# Designing a minibinder against a Nostoc transcriptional regulator

The binder covers a mixed surface on a transcriptional regulator from Nostoc: a hydrophobic patch formed largely by helices, bordered by strands, a loop and several charged side chains. The starting design is a minibinder of 69 residues in three helices. Every structure and outcome here is a computed prediction, and none rests on a binding measurement.

Target sequence: MLEKSRRIPIQRMVKYIDLSKFWTEESDLSIETAHEKTGLNRRTLSSAKKGLLDRCQIDTLFKLKDLASDLAGREVSFDEIFKDDQA

Starting binder: SEVDDLFWRLLRLASENNPKAWPIVIKALEKIEEKLKKAKKEGKSEEEIAKLIEEIKELLKEAIEALES

Co-folded model of the target and the binder:
């Protein structure tokens, strides 16, 4: 009997905010510097860098998009910073 | 806030609906961002910003209703 592996599936319908395409290990941007630049808390920034941010205030979303644009050197669209967990 | 709750509800609905739902979400976000940036750039008062927030809530509710229909 595999009771834990047979839990009712949770529908994975949430998009994630994911800056990992723009904020890589080769980026010269630490979490601390990003915090100073954006005012966003470090946990939020860390989650977005890892592509694991699944909830935030909408104002935070706009700041993260601006950060991604700075990292990319161009205007980044909202479509580029969301990740489907099934894609 | 109510705006944040509506926004994440919209995202959840778009994830559950058809593939055409995502453009609706993106368009709403673009409109909201533009409205807020313009208001901030023009130095709108807190009362004026509060009225703008009510407009944003209606935008989000309309998008949600469109996905639920």
């Amino acid at each position: 009997m595999l009771e834990k592996s047979r839990r009712i599936p949770i529908q994975r319908m949430v998009k994630y905010i994911d800056l990992s395409k723009f904020w890589t290990e080769e980026s010269d941007l630490s979490i601390e510097t990003a915090h100073e630049k954006t005012g966003l808390n470090r946990r939020t920034l860390s989650s977005a860098k890892k592509g694991l941010l699944d909830r935030c205030q909408i104002d935070t979303l706009f700041k993260l998009k601006d950060l991604a644009s700075d990292l990319a050197g161009r205007e980044v669209s909202f479509d580029e910073i969301f990740k489907d967990d099934q894609a | 806030s109510e705006v944040d709750d509506l926004f994440w509800r919209l995202l959840r609905l778009a994830s559950e609906n058809n593939p055409k739902a995502w453009p609706i979400v993106i368009k709403a976000l673009e409109k909201i961002e533009e409205k807020l940036k313009k208001a901030k750039k023009e130095g709108k008062s807190e009362e004026e910003i509060a009225k703008l927030i009510e407009e944003i809530k209606e935008l989000l509710k309309e998008a949600i209703e469109a996905l639920e229909s």

At the start, the binder's helix 1 runs past the target's Met13, Ile17 and the stretch from Asp54 to Ile58. Helix 2 lies across the target's Phe62, Phe78 and Phe82. Mutations always refer to the binder, and each variant is built on and compared with the incumbent, the best design so far.

1. What do I26V, I49M and S69Q do together? Result: the variant is predicted to bind more tightly, and becomes the incumbent. In helix 2, Ile26 rested on the target's Phe78 and Asp79, which the smaller valine only grazes. Position 49 in helix 3 and position 69 at the tail make no lasting target contact before or after. The contacts offer no clear reason for the gain.

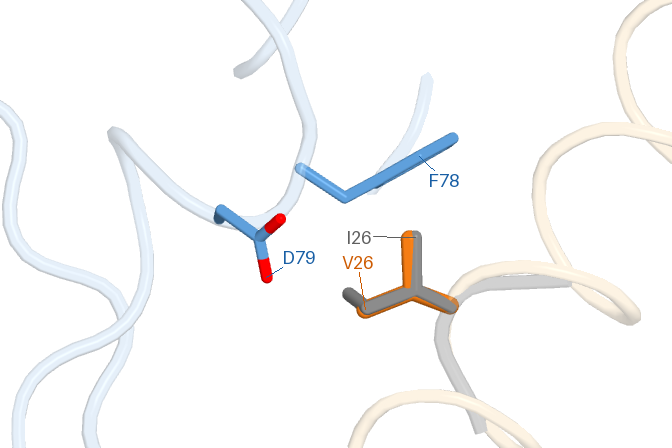
I26V beside the target's Phe78 and Asp79, with the old side chain gray, the new one orange and target residues blue. In every panel, a dashed line is a polar contact in that particular model; only those that persist from model to model count as bonds in the text.

2. How does the binder respond to F7V, W8V and W22P? Result: it is predicted to bind much more weakly. The pose shifts, and Val7 keeps the target's Ile58 but loses Gln57 and Leu61. Val8 and Pro22 have no stable target contact, whereas Trp8 lay along the target's Asp54 to Cys56 and Trp22 met Lys15, Asp79 and Phe82. Losing so much aromatic surface is the likely cause, though proline may also disturb helix 2.

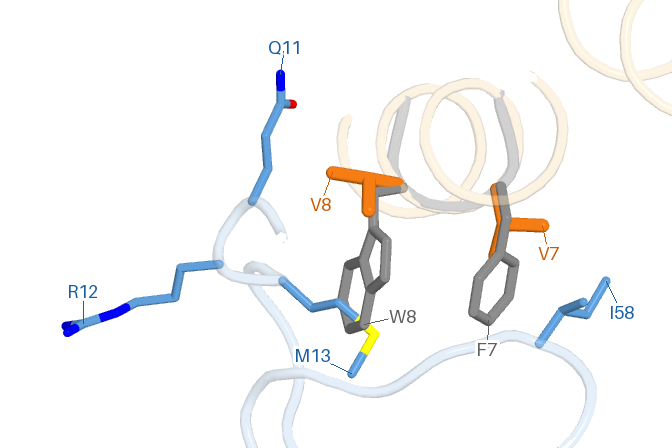
W8V and F7V, with the old binder laid onto the new pose, and the target's Gln11, Arg12, Met13 and Ile58.

3. What happens with D4E, E16R and L29A? Result: the variant is predicted to bind far more weakly. Glu4 preserves the hydrogen bond to the backbone of the target's Ile58, and Arg16 reaches the target's Met13, but the pose moves. In helix 2, Ala29 still touches the target's Phe78 while losing Leu61. A gap in the hydrophobic contact is plausible, although the three mutations cannot be separated.

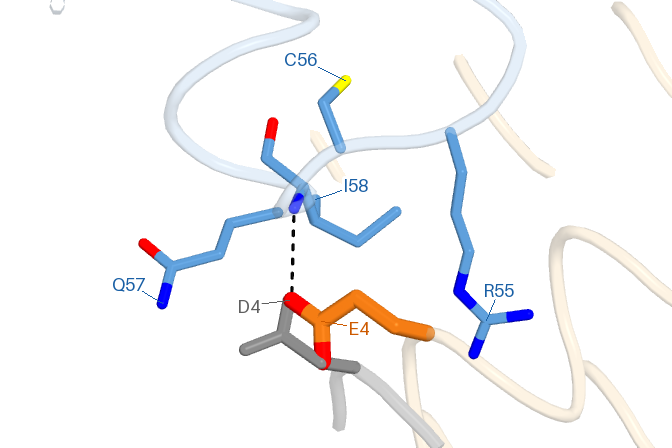
D4E with the target's Arg55, Cys56, Gln57 and Ile58.

4. What about F7M alone? Result: this variant is predicted to bind more tightly, and takes over as the incumbent. Met7 in helix 1 keeps the ring's contacts with the target's Ile58 and Leu61, giving up Gln57. Nearby, the binder's Val3 gains the target's Ile58, Trp8 gains Ile17, and Asp5 forms a salt bridge with Arg55. A flexible, unbranched side chain may let the whole helix settle better.

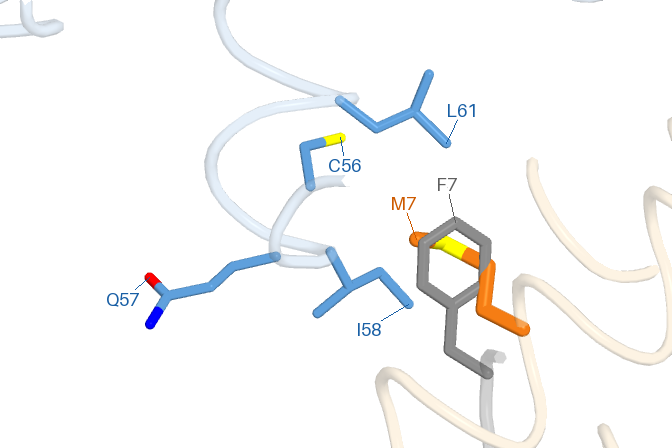
F7M with the target's Cys56, Gln57, Ile58 and Leu61.

5. Does K40R make a difference? Result: predicted binding is about the same, so the incumbent stays. Lys40 in helix 2 had no lasting target contact, while arginine forms a salt bridge with the target's Asp59. Such pairs at the edge of an interface compete with water, which may explain the lack of benefit.

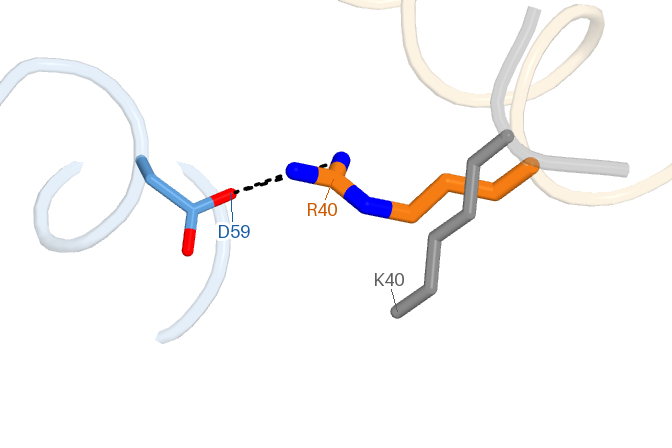
K40R and the target's Asp59.

6. How do V3I and W22F fare as a pair? Result: the design is predicted to bind much more weakly. Ile3 touches the target's Ile58 as valine did, and Phe22 retains the target's Lys15 and Phe82 while adding Asp79. The losses appear along helix 1: Asp5 parts from the target's Arg55, Met7 from Leu61, and Arg12 from the Asp54 backbone. This variant alone cannot say which mutation is responsible.

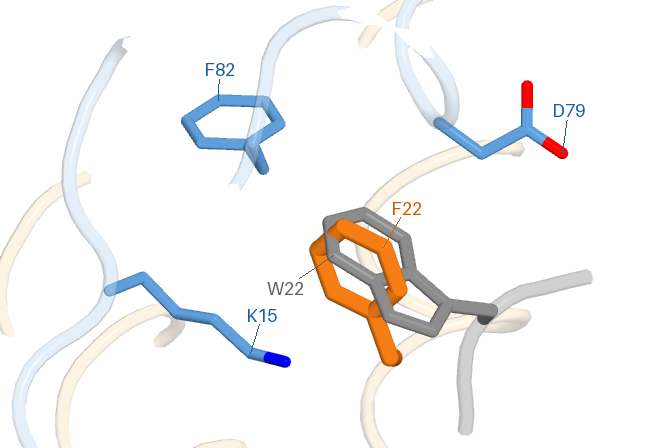
W22F with the target's Lys15, Asp79 and Phe82.

7. What comes of W8M, I32F and K37Y? Result: the variant is predicted to bind far more weakly. Trp8 covered the target's Lys15, Ile17 and Asp54 to Cys56, with a hydrogen bond to the Cys56 backbone. In a shifted pose, Met8 touches the target's Ile8 instead. Phe32 stays on the target's Phe62, and Tyr37 trades a salt bridge with Asp66 for a hydrogen bond. Losing the tryptophan as an anchor seems the likeliest cause.

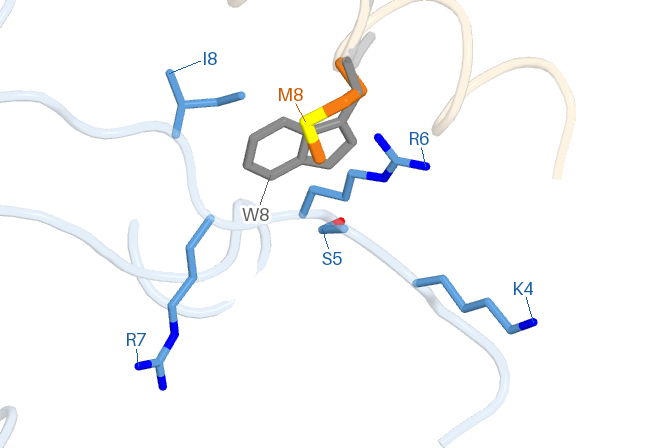
W8M, with the old binder laid onto the new pose, and the target's Lys4 to Ile8.

8. Where do M7I, L11Y and E16Q lead? Result: this combination is predicted to bind much more weakly. Like valine earlier, the branched Ile7 holds the target's Ile58 but misses Leu61. Tyr11 stays on the target's Phe82 and adds a hydrogen bond to the Lys15 backbone, while Gln16 removes a negative charge near the target's Asp84. These apparent gains may be outweighed by poorer seating of helix 1, whose links to the target's Asp54 backbone and Arg55 weaken as Arg12 and Asp5 let go.

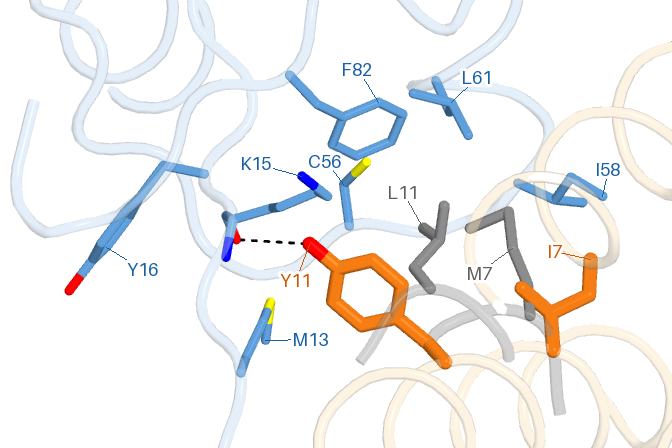
L11Y and M7I with the target's Lys15, Ile58, Leu61 and Phe82.

9. What does V3I do by itself? Result: predicted binding is essentially unchanged, and the incumbent remains. Either side chain rests against the target's Ile58. That turns suspicion in variant 6 toward W22F, or toward the pairing.

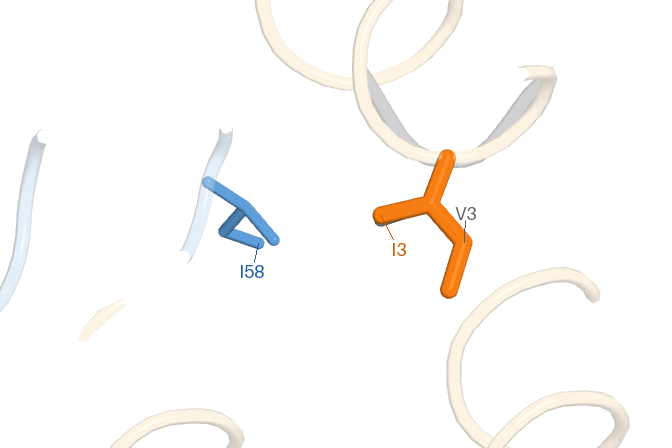
V3I and the target's Ile58.

10. What is the effect of W8F, E16Q and L36K? Result: the binder is predicted to bind far more weakly. Phe8 touches only the target's Arg55, and has no ring NH to donate to the Cys56 backbone. Gln16 meets the target's Arg12. Lys36 pairs with the target's Asp59 but puts a charge against Phe62. The changes at 8 and 36 could both be costly.

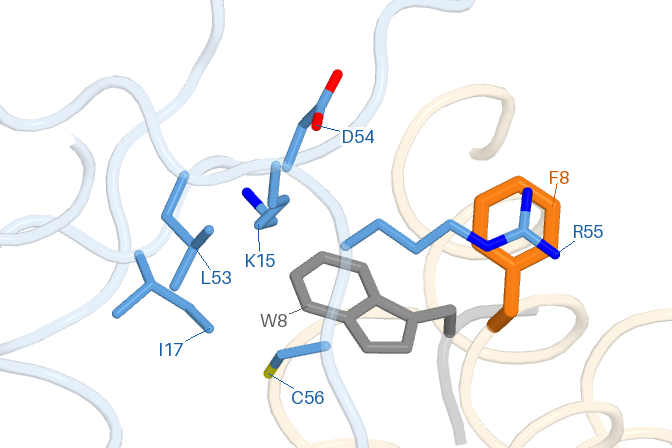
W8F with the target's Lys15, Ile17 and Leu53 to Cys56.

11. And W22F on its own? Result: it is predicted to bind more weakly. Phe22 keeps the target's Lys15 and Phe82 and adds Asp79, yet the binder's Arg12 again loses its hydrogen bond to the Asp54 backbone. The smaller ring may fill this site less well. The drop is milder than in variant 6, suggesting that V3I is less harmless in combination.

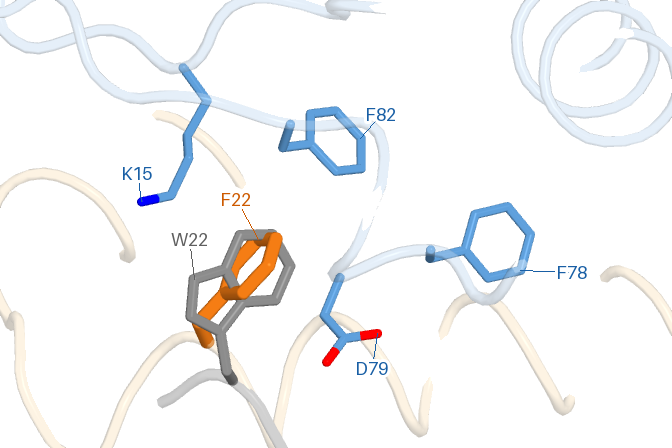
W22F with the target's Lys15, Phe78, Asp79 and Phe82.

12. How do R12V, E33A and L36V turn out? Result: together they give a design predicted to bind much more weakly. Val12 lacks arginine's hydrogen bond to the backbone of the target's Asp54. Ala33 keeps the target's Phe62 and Phe78 but loses the salt bridge to Lys65, and Val36 stays on Phe62. Both polar links sat beside like charges, the target's Arg55 and Asp66, but relieving that repulsion apparently does not repay the losses.

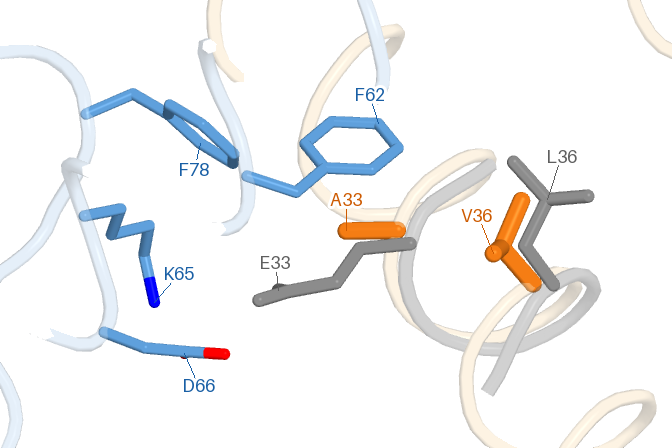
E33A and L36V with the target's Phe62, Lys65, Asp66 and Phe78.

13. Does L29I matter? Result: the variant is predicted to bind far more weakly. Leu29 spanned the target's Leu61 and Phe78, whereas isoleucine reaches only Phe78, as alanine did. The binder's Ile32 also loses the target's Phe62. The two isomers are equal in size, so shape is the probable explanation: leucine branches farther from the backbone.

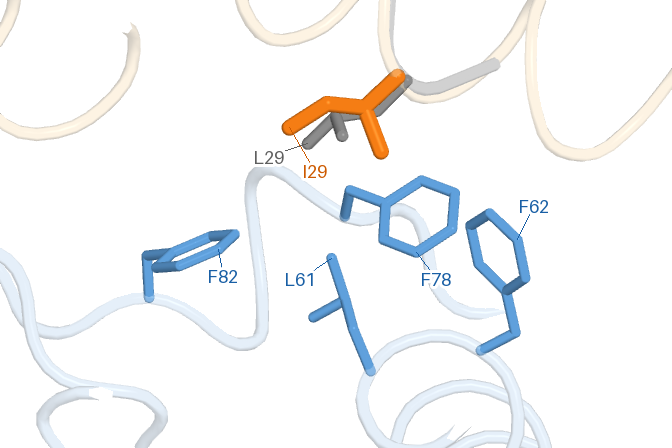
L29I with the target's Leu61, Phe62, Phe78 and Phe82.

14. What do L36F and L60F bring? Result: the variant is predicted to bind more tightly, and is the new incumbent. Phe36 keeps leucine's contact with the target's Phe62 and extends to Asp59. In helix 3, Leu60 had no lasting target contact, but Phe60 reaches the target's Ile58, which the binder's Val3 now leaves. The rings probably cover more of the hydrophobic patch, though neither is tested alone.

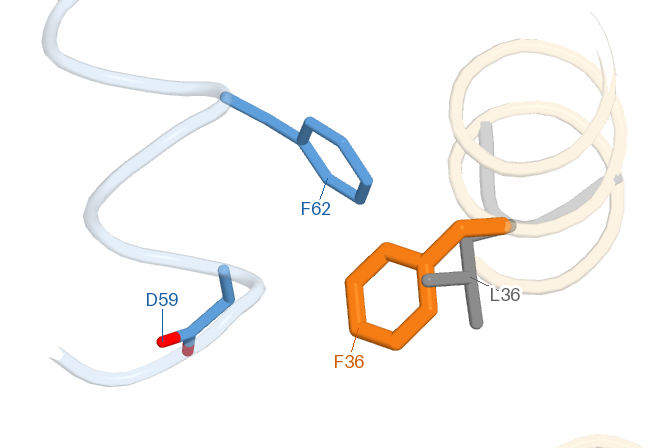
L36F with the target's Asp59 and Phe62.

15. How does W22F behave in this background? Result: it is predicted to bind more weakly here too. Both rings touch the target's Lys15, Asp79 and Phe82, but only tryptophan hydrogen bonds to Asp79. That bond was absent from the incumbent in variant 11, so ring size probably matters as well.

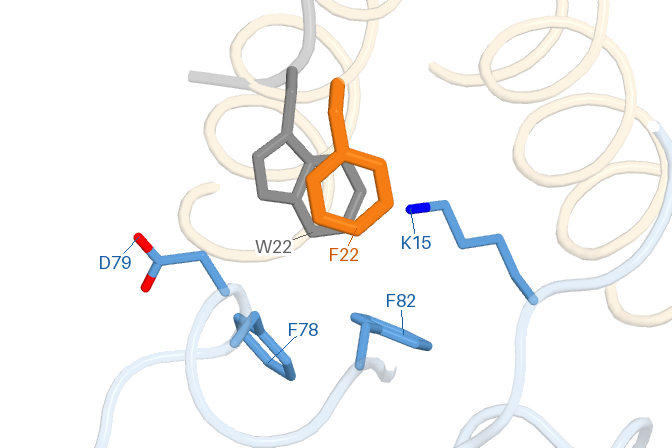
W22F among the target's Lys15, Phe78, Asp79 and Phe82.

16. What does K40R do now? Result: predicted binding holds level, leaving the incumbent in place. Neither lysine nor arginine keeps up a target contact, so the earlier salt bridge to the target's Asp59 does not recur.

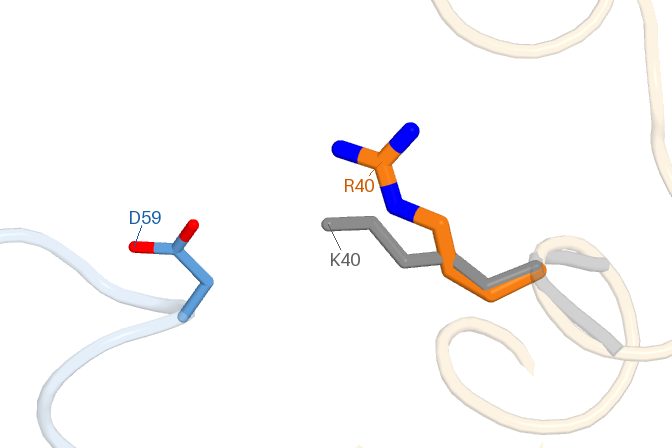
K40R shown with the target's Asp59.

17. What follows from L11V, W22F and K61R? Result: the design is predicted to bind more weakly. Val11 keeps the target's Phe82 and adds Lys15, while position 61 in helix 3 stays out of contact. Phe22 again lacks the hydrogen bond to the target's Asp79. The outcome resembles variant 15, so W22F could account for it.

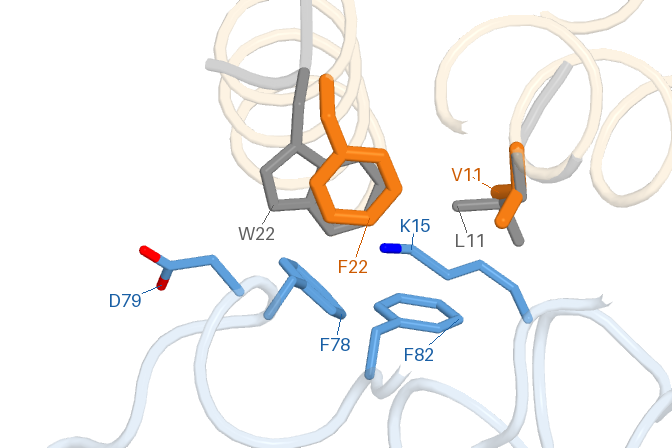
W22F and L11V with the target's Lys15, Phe78, Asp79 and Phe82.

18. Does the charge reversal K51E have an effect? Result: the variant is predicted to bind about as tightly as the incumbent, which stays. Neither residue at this helix 3 position has a lasting target contact. The binder's Ser15 gains hydrogen bonds to the target's Lys15 and Asp84, to no evident advantage.

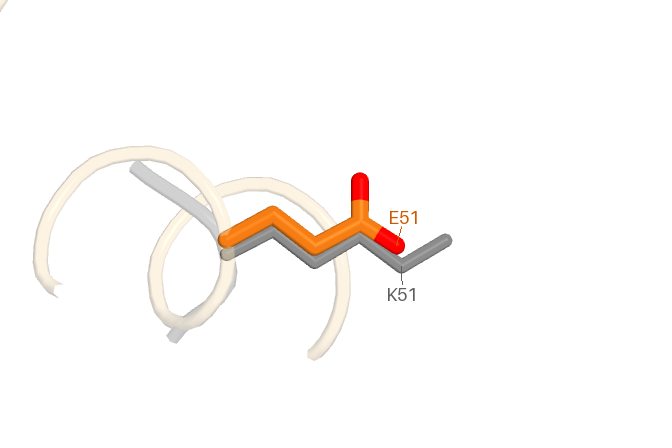
K51E, with no target residue close enough to be drawn.

The best design overall is variant 14, carrying F7M, I26V, L36F, I49M, L60F and S69Q. It is predicted to bind much more tightly than the start, with a confidently modelled interface.

Final binder: SEVDDLMWRLLRLASENNPKAWPIVVKALEKIEEKFKKAKKEGKSEEEMAKLIEEIKELFKEAIEALEQ

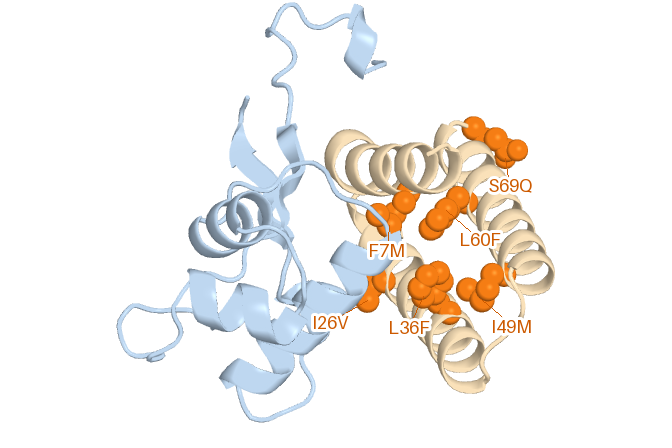
The final complex, with the target pale blue, the binder pale orange and side chains that differ from the start as orange spheres.

So what does this target want from a binder? The predictions favor a closely fitted hydrophobic center. Binder position 7 does best with methionine against the target's Ile58 and Leu61, and position 29 with leucine across Leu61 and Phe78. Phenylalanines at 36 and 60, as a pair, extend the cover over the target's Phe62 and Ile58.

They also favor two tryptophans: Trp8 along the target's Asp54 to Cys56, and Trp22 among Lys15, Asp79 and Phe82. Each offers a broad ring and a hydrogen bond donor, although the evidence for Trp8 comes only from combined mutations. Around them, the favored design keeps the binder's Asp4 and Arg12 bonded to target backbone, and pairs Asp5, Glu33 and Lys37 with the target's Arg55, Lys65 and Asp66, respectively.

The predictions argue against shrinking either tryptophan, and against side chains at 7 or 29 that fall short of the target's Leu61. Swaps tried alone at binder positions 3, 40 and 51 change little, and an added salt bridge or hydrogen bond is no guarantee of tighter predicted binding.